Side-chain substitutions in a minibinder against peptidylprolyl isomerase

The target was a peptidylprolyl isomerase, with this sequence: MTTVLLQTTMGDVKIELLDKTMPITAGNFRKLVGQGFYDGTIFHRVIPNFMIQGGDPEGTGMGGPGYSIKDELPPNNRNARGTISMANAGPNTGGSQFFINVVDNFRLDRKHPVFGRVVSGMEVVDAISRASKDDKDRPRTKIEIRKASVLP

The starting minibinder had this sequence: EKLSEEEKLKLAEGLQKELRKLLKIVEEKGPSEEAKEALKKKRKTLEIYKKNGIAPFEVSELEMFIDFLEQKLSR

The predicted pose of the binder on its target:
């Protein structure tokens, strides 16, 4: 089990990855973390009682790593509160963008592969979800991943 | 079809505004048949946008929001 630390401007979040059951999706996230891909990215879309979304190097919601991965959607894929899941622009378009479920969002299970869960800092995730935001759900004060790292 | 990229984004923005309005109504007054019917109309609009390639990233995020609202209005 791989653990990733997200050091955000609102606090630290630790995420345990589903390396064995979600090797494509979790492996992609781990690789991007190890490359420093997420350092300086923001949570560009936050909705209380729903989710927080980030991982776009452009900060717009339209960016990614320049490639797509296939959707790993096993029957036990569950977008429960505290899970991290892959964002997309339709089937098999996941790249770098992810969201963290603030509540159970099980209607997303057929479309969004869960590849990890928050094991520390869920209160930080909740606080980010409630940040002051504009009419496009973008935080008015930038909420940044200062550093993402794979923990030993 | 002659819609510019800017016009496509404005269509997605309009749908987002309507969904945020619906969420506020549901949060204040709870679920209702009126809210369920309004959401069904928003899903139909979303499906039209999907079929016509209108703002595919924004539309995918709106679909997530509609899925969430359908769950919230379930029961």
């Amino acid at each position: 089990m791989t653990t990733v630390l997200l050091q955000t401007t609102m606090g630290d979040v630790k995420i345990e990855l589903l390396d064995k059951t979600m090797p494509i999706t979790a492996g992609n996230f781990r690789k991007l973390v190890g490359q420093g891909f997420y350092d300086g990215t923001i949570f560009h879309r936050v909705i209380p009682n729903f989710m927080i979304q980030g991982g776009d190097p452009e900060g717009t919601g339209m960016g990614g790593p320049g490639y797509s991965i296939k959707d790993e959607l096993p029957p036990n894929n569950r977008n429960a509160r505290g899970t991290i899941s892959m964002a997309n622009a339709g089937p098999n378009t996941g790249g770098s963008q992810f969201f963290i479920n603030v509540v159970d969002n099980f209607r997303l299970d057929r479309k969004h592969p869960v590849f990890g869960r928050v094991v520390s800092g869920m209160e930080v995730v909740d606080a980010i979800s409630r940040a002051s935001k504009d009419d496009k759900d973008r935080p008015r004060t930038k909420i940044e991943i200062r550093k993402a790292s794979v923990l030993p | 079809e002659k819609l510019s990229e800017e016009e496509k984004l404005k269509l997605a923005e309009g749908l987002q505004k309507e969904l945020r309005k619906l969420l506020k109504i549901v949060e204040e007054k709870g679920p209702s048949e009126e809210a369920k019917e309004a959401l069904k109309k928003k899903r139909k609009t979303l499906e039209i946008y999907k079929k016509n390639g209108i703002a595919p990233f924004e539309v995918s995020e709106l679909e997530m929001f509609i899925d969430f609202l359908e769950q919230k209005l379930s029961r």

All structures and outcomes were computed rather than measured, each effect coming from a comparison of predicted interfaces.

Design 1. The predicted effect of Q16I+E63K was to weaken binding relative to the starting design, the first incumbent. The substitutions put a hydrophobic side chain on the binder's first helix and reversed a charge on its third. Neither sequence could be placed reliably on the target, so no contact explained the difference.

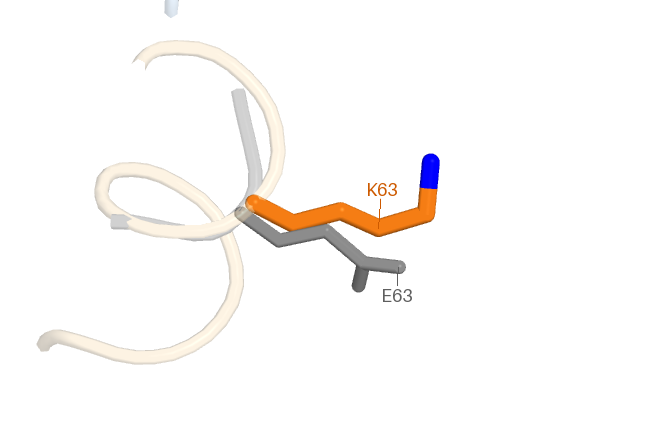
E63K is shown with the old binder laid onto the new pose, the old side chain gray and the new one orange; target residues, blue in close-ups, are too distant to be drawn. These views use one predicted model apiece and draw its polar contacts as dashes; some don't hold up in repeat predictions, and the text doesn't count them.

Design 2. With Q71N, the modelled binder appeared to bind the target less tightly than the incumbent. Asparagine kept a neutral amide near the end of the third helix but shortened its reach by one methylene group. The binding mode remained uncertain, and the substitution was dropped.

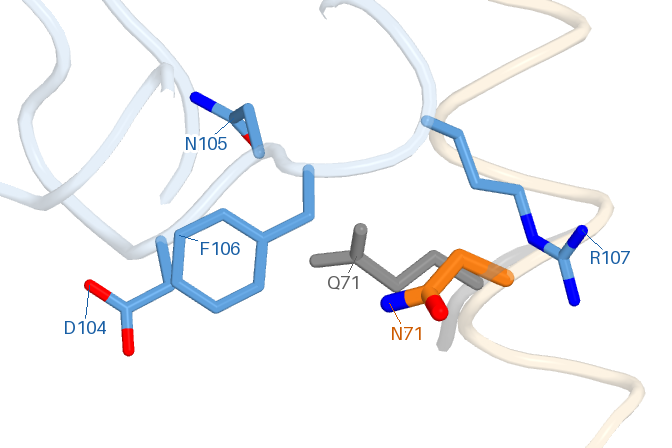
Q71N is shown with target residues D104, N105, F106 and R107.

Design 3. The F57I+F68Q form was predicted to grip the target less tightly than the incumbent. Both substitutions removed aromatic rings from the third helix. The loss of nonpolar surface may have mattered, but there was no dependable complex in which to check this.

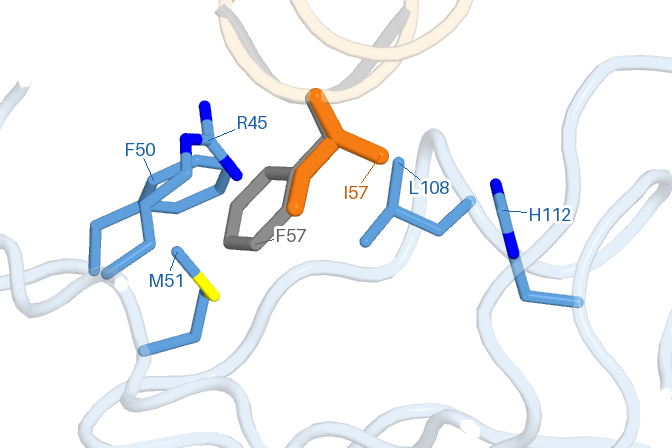
F57I is shown with target residues R45, F50, M51, L108 and H112, the old binder laid onto the new pose.

Design 4. Given R20Y, the variant was expected to fall short of the incumbent in binding. A flexible, positively charged side chain on the first helix became a neutral aromatic one. Neither residue could be assigned a partner on the target, and arginine stayed.

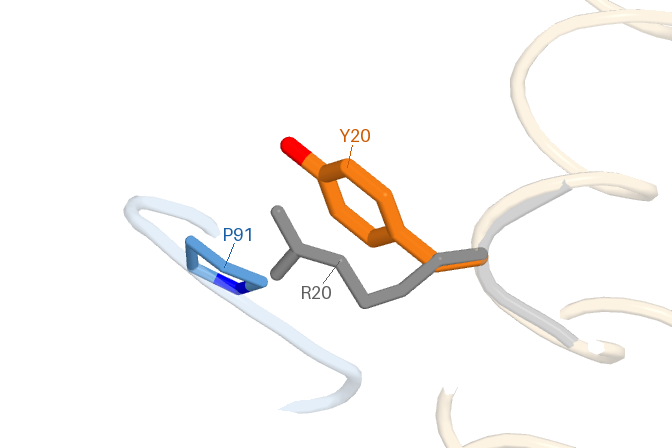
R20Y is shown with target residue P91, the old binder laid onto the new pose.

Design 5. A binder given E61L+Q71W was predicted to bind worse than the incumbent. An acid and an amide on the third helix gave way to hydrophobic side chains. Such groups generally help when they meet a complementary surface, but here no well-defined complex emerged, and neither was kept.

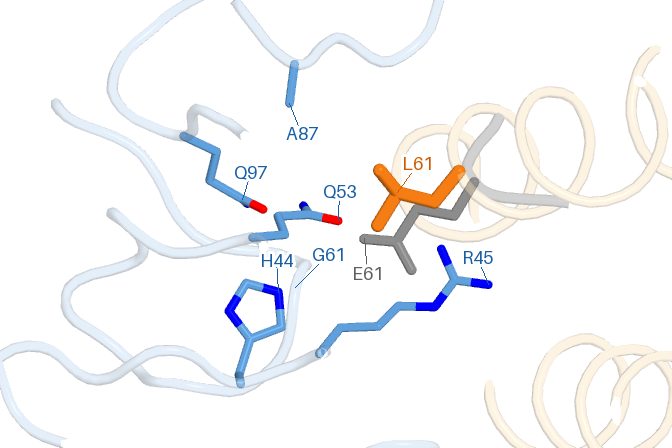
E61L is shown with target residues H44, R45, Q53, G61, A87 and Q97.

Design 6. What R20Q+F68K did to computed binding was weaken it. The first helix lost a positive charge, while the third gained one at the expense of an aromatic ring. With the binder's placement still unresolved, the loss could not be traced to either change.

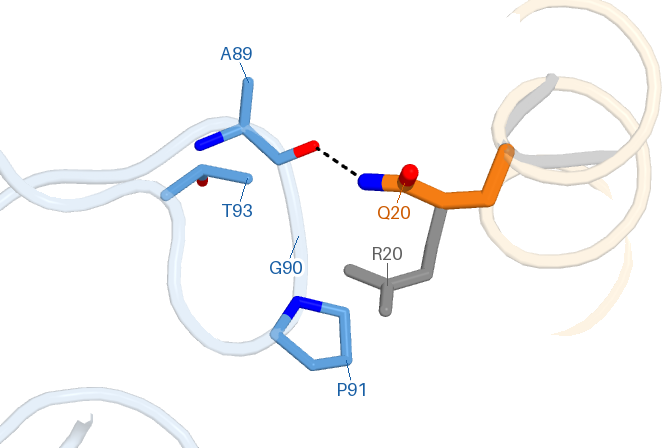
R20Q is shown with target residues A89, G90, P91 and T93, the old binder laid onto the new pose.

Design 7. With K17R+D67Y, the binder appeared in the prediction to hold the target less tightly than the incumbent. The first substitution conserved a positive charge on the first helix, and the second exchanged a small acid on the third for a bulky ring. No trustworthy contacts were available to interpret the result.

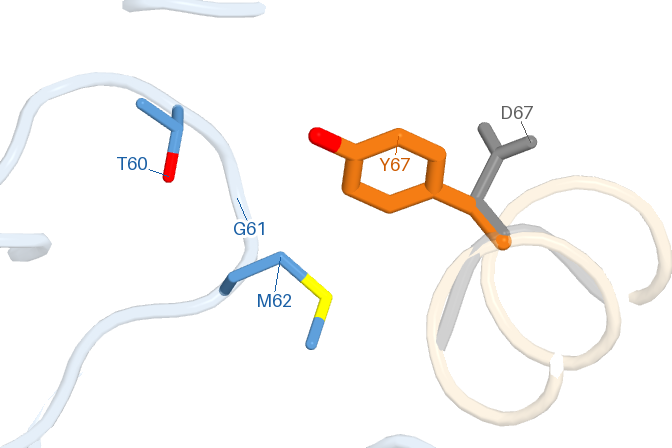
D67Y is shown with target residues T60, G61 and M62, the old binder laid onto the new pose.

Design 8. The F68T+E70W form had a looser predicted grip than the incumbent. The third helix lost an aromatic ring at one position and gained a larger one, in place of an acid, two residues along. Its orientation on the target was again undetermined, and the starting design remained the incumbent.

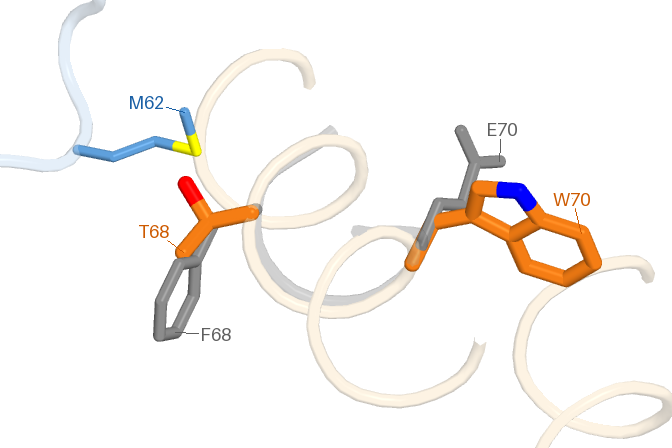
F68T+E70W is shown with target residue M62, the old binder laid onto the new pose.

Design 9. Given Q71D, the variant was expected to surpass the incumbent in binding by a wide margin. Where the glutamine form had lacked a settled position, this binder docked in a defined way, with D71 lying against target R107 and forming a salt bridge to it. Design 2 offered a useful comparison, since asparagine, nearly the same size as aspartate but uncharged, had lowered predicted binding. The gain therefore probably came from the negative charge rather than from the shorter side chain. This design became the incumbent.

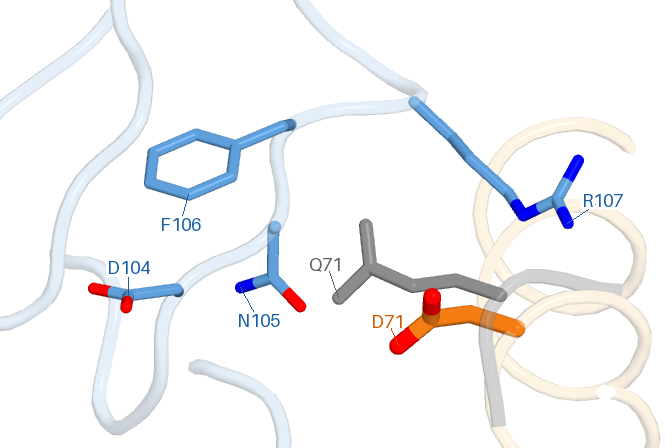
Q71D is shown with target residues D104, N105, F106 and R107.

Design 10. Once given R20A+E70Q, the binder was predicted to bind far worse. In the incumbent, binder R20 formed a salt bridge with target D137, despite the like charge of target K133 nearby, and binder E70 on the third helix rested against target R107. With both binder charges removed, the complex was no longer well defined. Lost attraction at either site could have been responsible, and both substitutions were discarded.

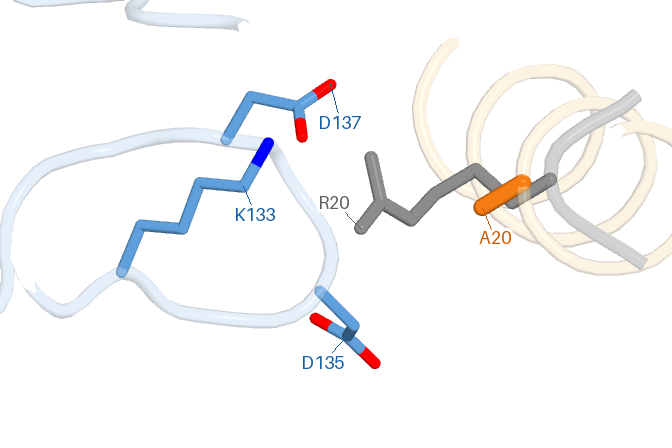
R20A is shown with target residues K133, D135 and D137.

Design 11. The computed effect of F57R+E61Y was to strengthen binding. Binder R57 lay against target M62 and A89 as phenylalanine had, suggesting that the long arginine side chain could stand in for the ring. Binder E61 had engaged target R45 through packing, a salt bridge and a backbone hydrogen bond, and had also hydrogen-bonded to target Q53. Y61 gave up those polar interactions and packed against target R45, I47 and M51. Meanwhile binder E58 left target M62 and took over the salt bridge to R45. The interface may thus have gained nonpolar contact while keeping a counter-charge for that arginine, although neither substitution was tested alone. Both were carried forward.

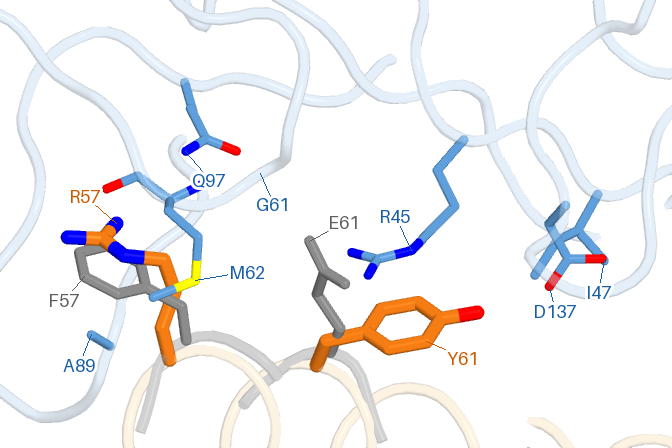
F57R+E61Y is shown with target residues R45, I47, G61, M62, A89, Q97 and D137.

Design 12. With R20K+D67A, the modelled binder appeared to bind more tightly. K20 preserved the salt bridge to target D137 but lost the arginine's packing against target D135 and its hydrogen bond to that residue's backbone. On the third helix, D67 had touched target R107 and L108 and paired with target K111, whereas A67 touched only R107. These losses did not explain an improvement. Alanine's strong helix preference, or relief from partly burying a carboxylate, may have contributed. The double variant became the incumbent.

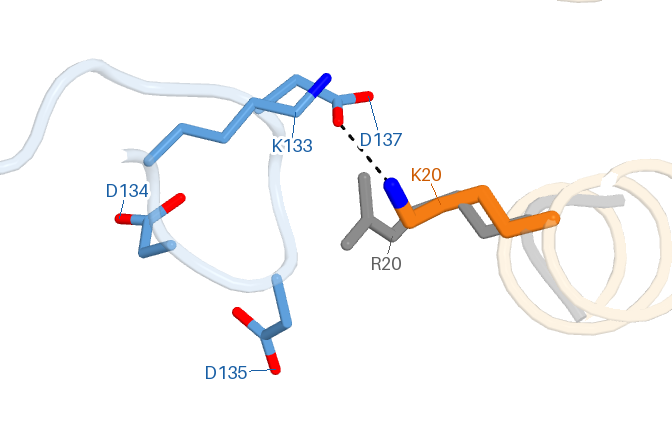
R20K is shown with target residues K133, D134, D135 and D137.

Design 13. The Q16H+S60Q form was predicted to grip the target less tightly. Binder Q16 had only grazed target K136 and D137, whereas H16 packed against the former and hydrogen-bonded to the latter. Binder Y61 also gained a hydrogen bond to target D137. On the third helix, Q60 spread over target N88, A89 and G90 and still hydrogen-bonded to N88, but it lacked the bond that serine had made to the N88 backbone. A small hydroxyl close against this loop may have been worth more than the added contacts, though the histidine could also have been at fault. The incumbent was retained.

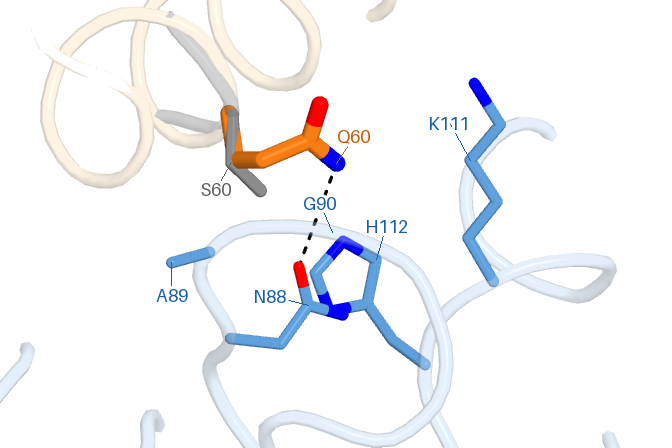
S60Q is shown with target residues N88, A89, G90, K111 and H112.

Design 14. Given F68L+D71N, the variant was expected to fall far short of the incumbent in binding. Binder F68 had covered target N49 and F50, while the smaller leucine reached only F50. Binder N71 merely brushed target R107, and the salt bridge was gone. This agreed with the value of a negative charge at position 71 inferred from designs 2 and 9, although reduced packing at 68 may have added to the loss. Neither substitution was kept.

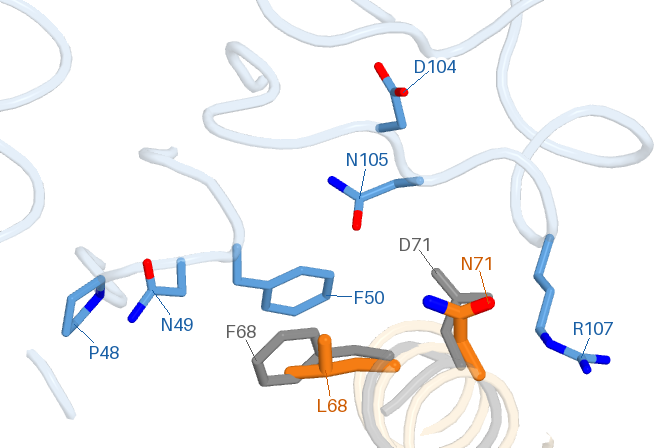
F68L+D71N is shown with target residues P48, N49, F50, D104, N105 and R107.

Design 15. A binder given R57L+M64Y was predicted to bind far worse than the incumbent. Binder M64 had projected from the third helix into a largely hydrophobic pocket formed by target F50, F99, L108 and H112, and binder R57 had rested on target M62 and A89. The variant could not be docked reliably. Methionine can bend to fit a cavity, so a rigid ring with a polar tip may have fitted poorly, but leucine at 57 could not be excluded as the cause.

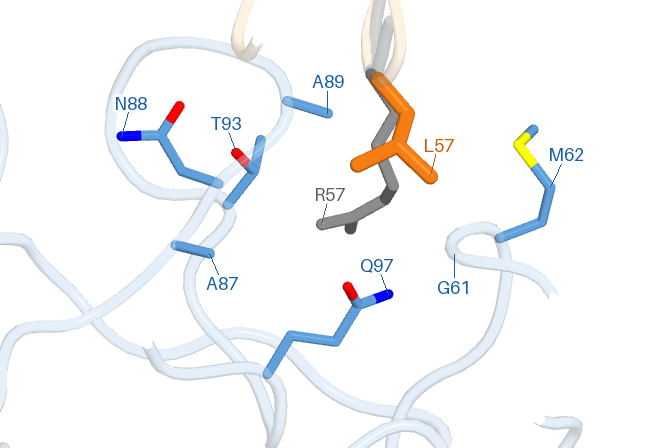
R57L is shown on the earlier design's pose, with target residues including G61, M62, N88 and A89.

Design 16. What K20E+F68K did to predicted binding was weaken it greatly. An acid replaced the binder lysine that had paired with target D137, and a charged side chain replaced the ring that had lain on target N49 and F50. No clear binding mode survived. Repulsion between acids and loss of aromatic packing were both plausible causes, and the incumbent stood.

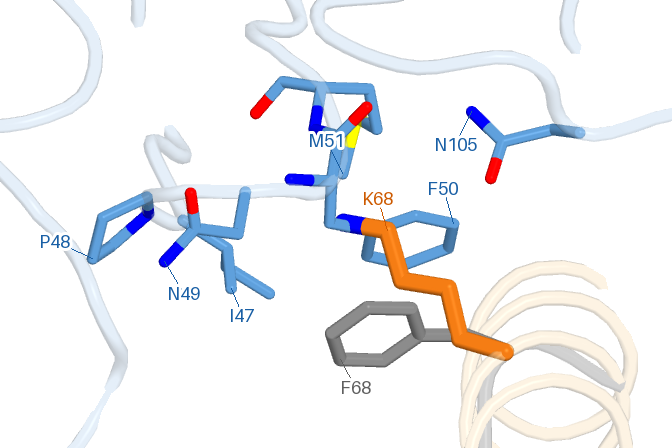
F68K is shown on the earlier design's pose, with target residues I47, P48, N49, F50, M51 and N105.

Design 17. With R57L+M64W, the modelled binder appeared to bind far less tightly than the incumbent. As in design 15, the complex became ill defined. Tryptophan was plausibly too large for the pocket that binder M64 occupied between target F50, F99, L108 and H112. However, both designs shared R57L, which altered the residue facing target M62 and A89, so neither proved that the pocket rejected rings.

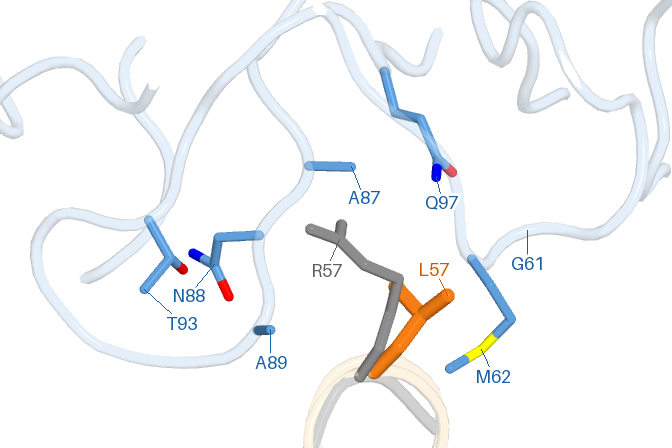
R57L is shown on the earlier design's pose, with target residues including M62, A87, A89, T93 and Q97.

Design 18. The Q16S+Y61D form had a tighter predicted grip on the target. Serine at 16 made no persistent contact, giving up only glutamine's glancing approach to target K136 and D137. Binder D61 lost tyrosine's packing on target I47 and M51 but stayed against target R45, restoring the salt bridge and backbone hydrogen bond once made by glutamate. Binder R57 now also lay against target N88 and hydrogen-bonded to its backbone, while binder F68 lost contact with target N49. The short acid may have satisfied target R45 while letting the helix settle closer to the loop bearing N88, although a contribution from Q16S remained possible. Both substitutions entered the incumbent.

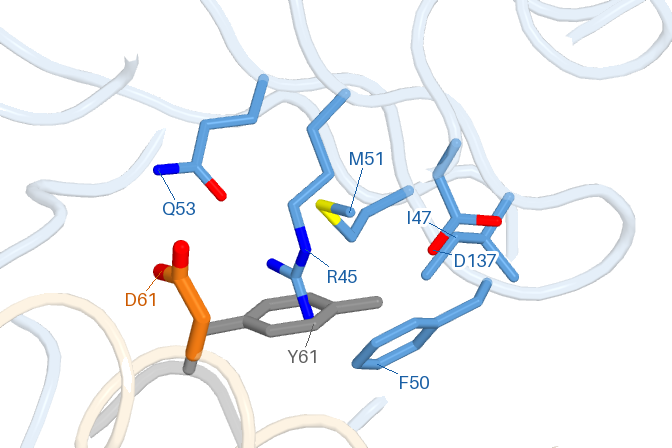
Y61D is shown with target residues R45, I47, F50, M51, Q53 and D137.

Design 19. Given K20Y, the variant was expected to fall far below the incumbent in binding. Binder K20 had formed a salt bridge with target D137, even with target K133 close by, whereas tyrosine found no lasting partner. This single substitution isolated the importance of position 20. Together with designs 10, 12 and 16, it suggested that the site called for a positive charge, which either lysine or arginine could supply. Lysine was retained.

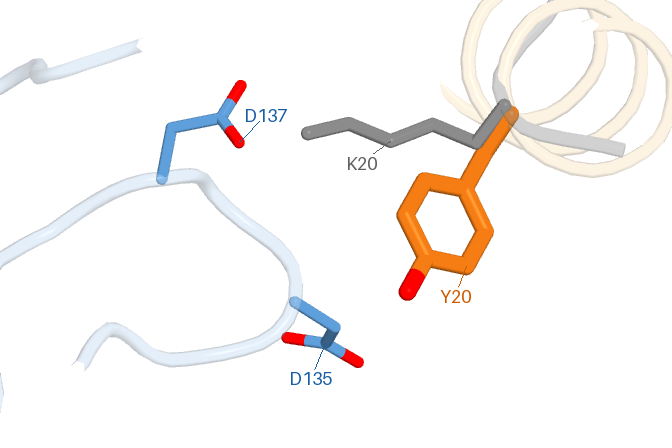
K20Y is shown with target residues D135 and D137.

The best binder overall was design 18, which differed from the start by Q16S+R20K+F57R+E61D+D67A+Q71D. It was predicted to bind far better than the starting design, through a confidently modelled interface.

Its sequence was: EKLSEEEKLKLAEGLSKELKKLLKIVEEKGPSEEAKEALKKKRKTLEIYKKNGIAPREVSDLEMFIAFLEDKLSR

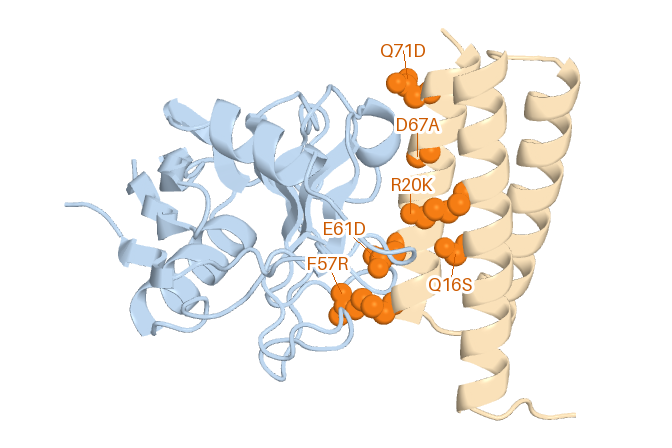
The whole final complex is shown with the target pale blue, the binder pale orange and the side chains that differ from the start as orange spheres.

Against this target, the predictions favored a helix with a hydrophobic center and well-placed charges around it. Binder M64 filled the pocket of target F50, M51, F99, L108 and H112, while binder F65 and F68 covered target I47, with F68 also reaching F50. The best-supported preferences, each isolated by a single substitution, were an aspartate at binder position 71 for target R107 and a positive side chain at position 20, on the first helix, for target D137. Paired substitutions pointed more tentatively to a short acid at 61 for target R45, to arginine at 57 and serine at 60 against target N88 and A89, and to alanine at 67 beside target R107. Binder E63 paired with target K111 and binder E70 leaned on target R107, though neither was tested alone.

The changes to avoid, as far as the predictions went, were neutralizing position 71 and removing or reversing the charge at 20. Designs that replaced F68, enlarged S60, or combined an aromatic residue at 64 with leucine at 57 also fared worse, though each carried two substitutions. Extra contacts did not by themselves improve predicted binding, which appeared to depend more on matching the charge and size of each side chain to its site.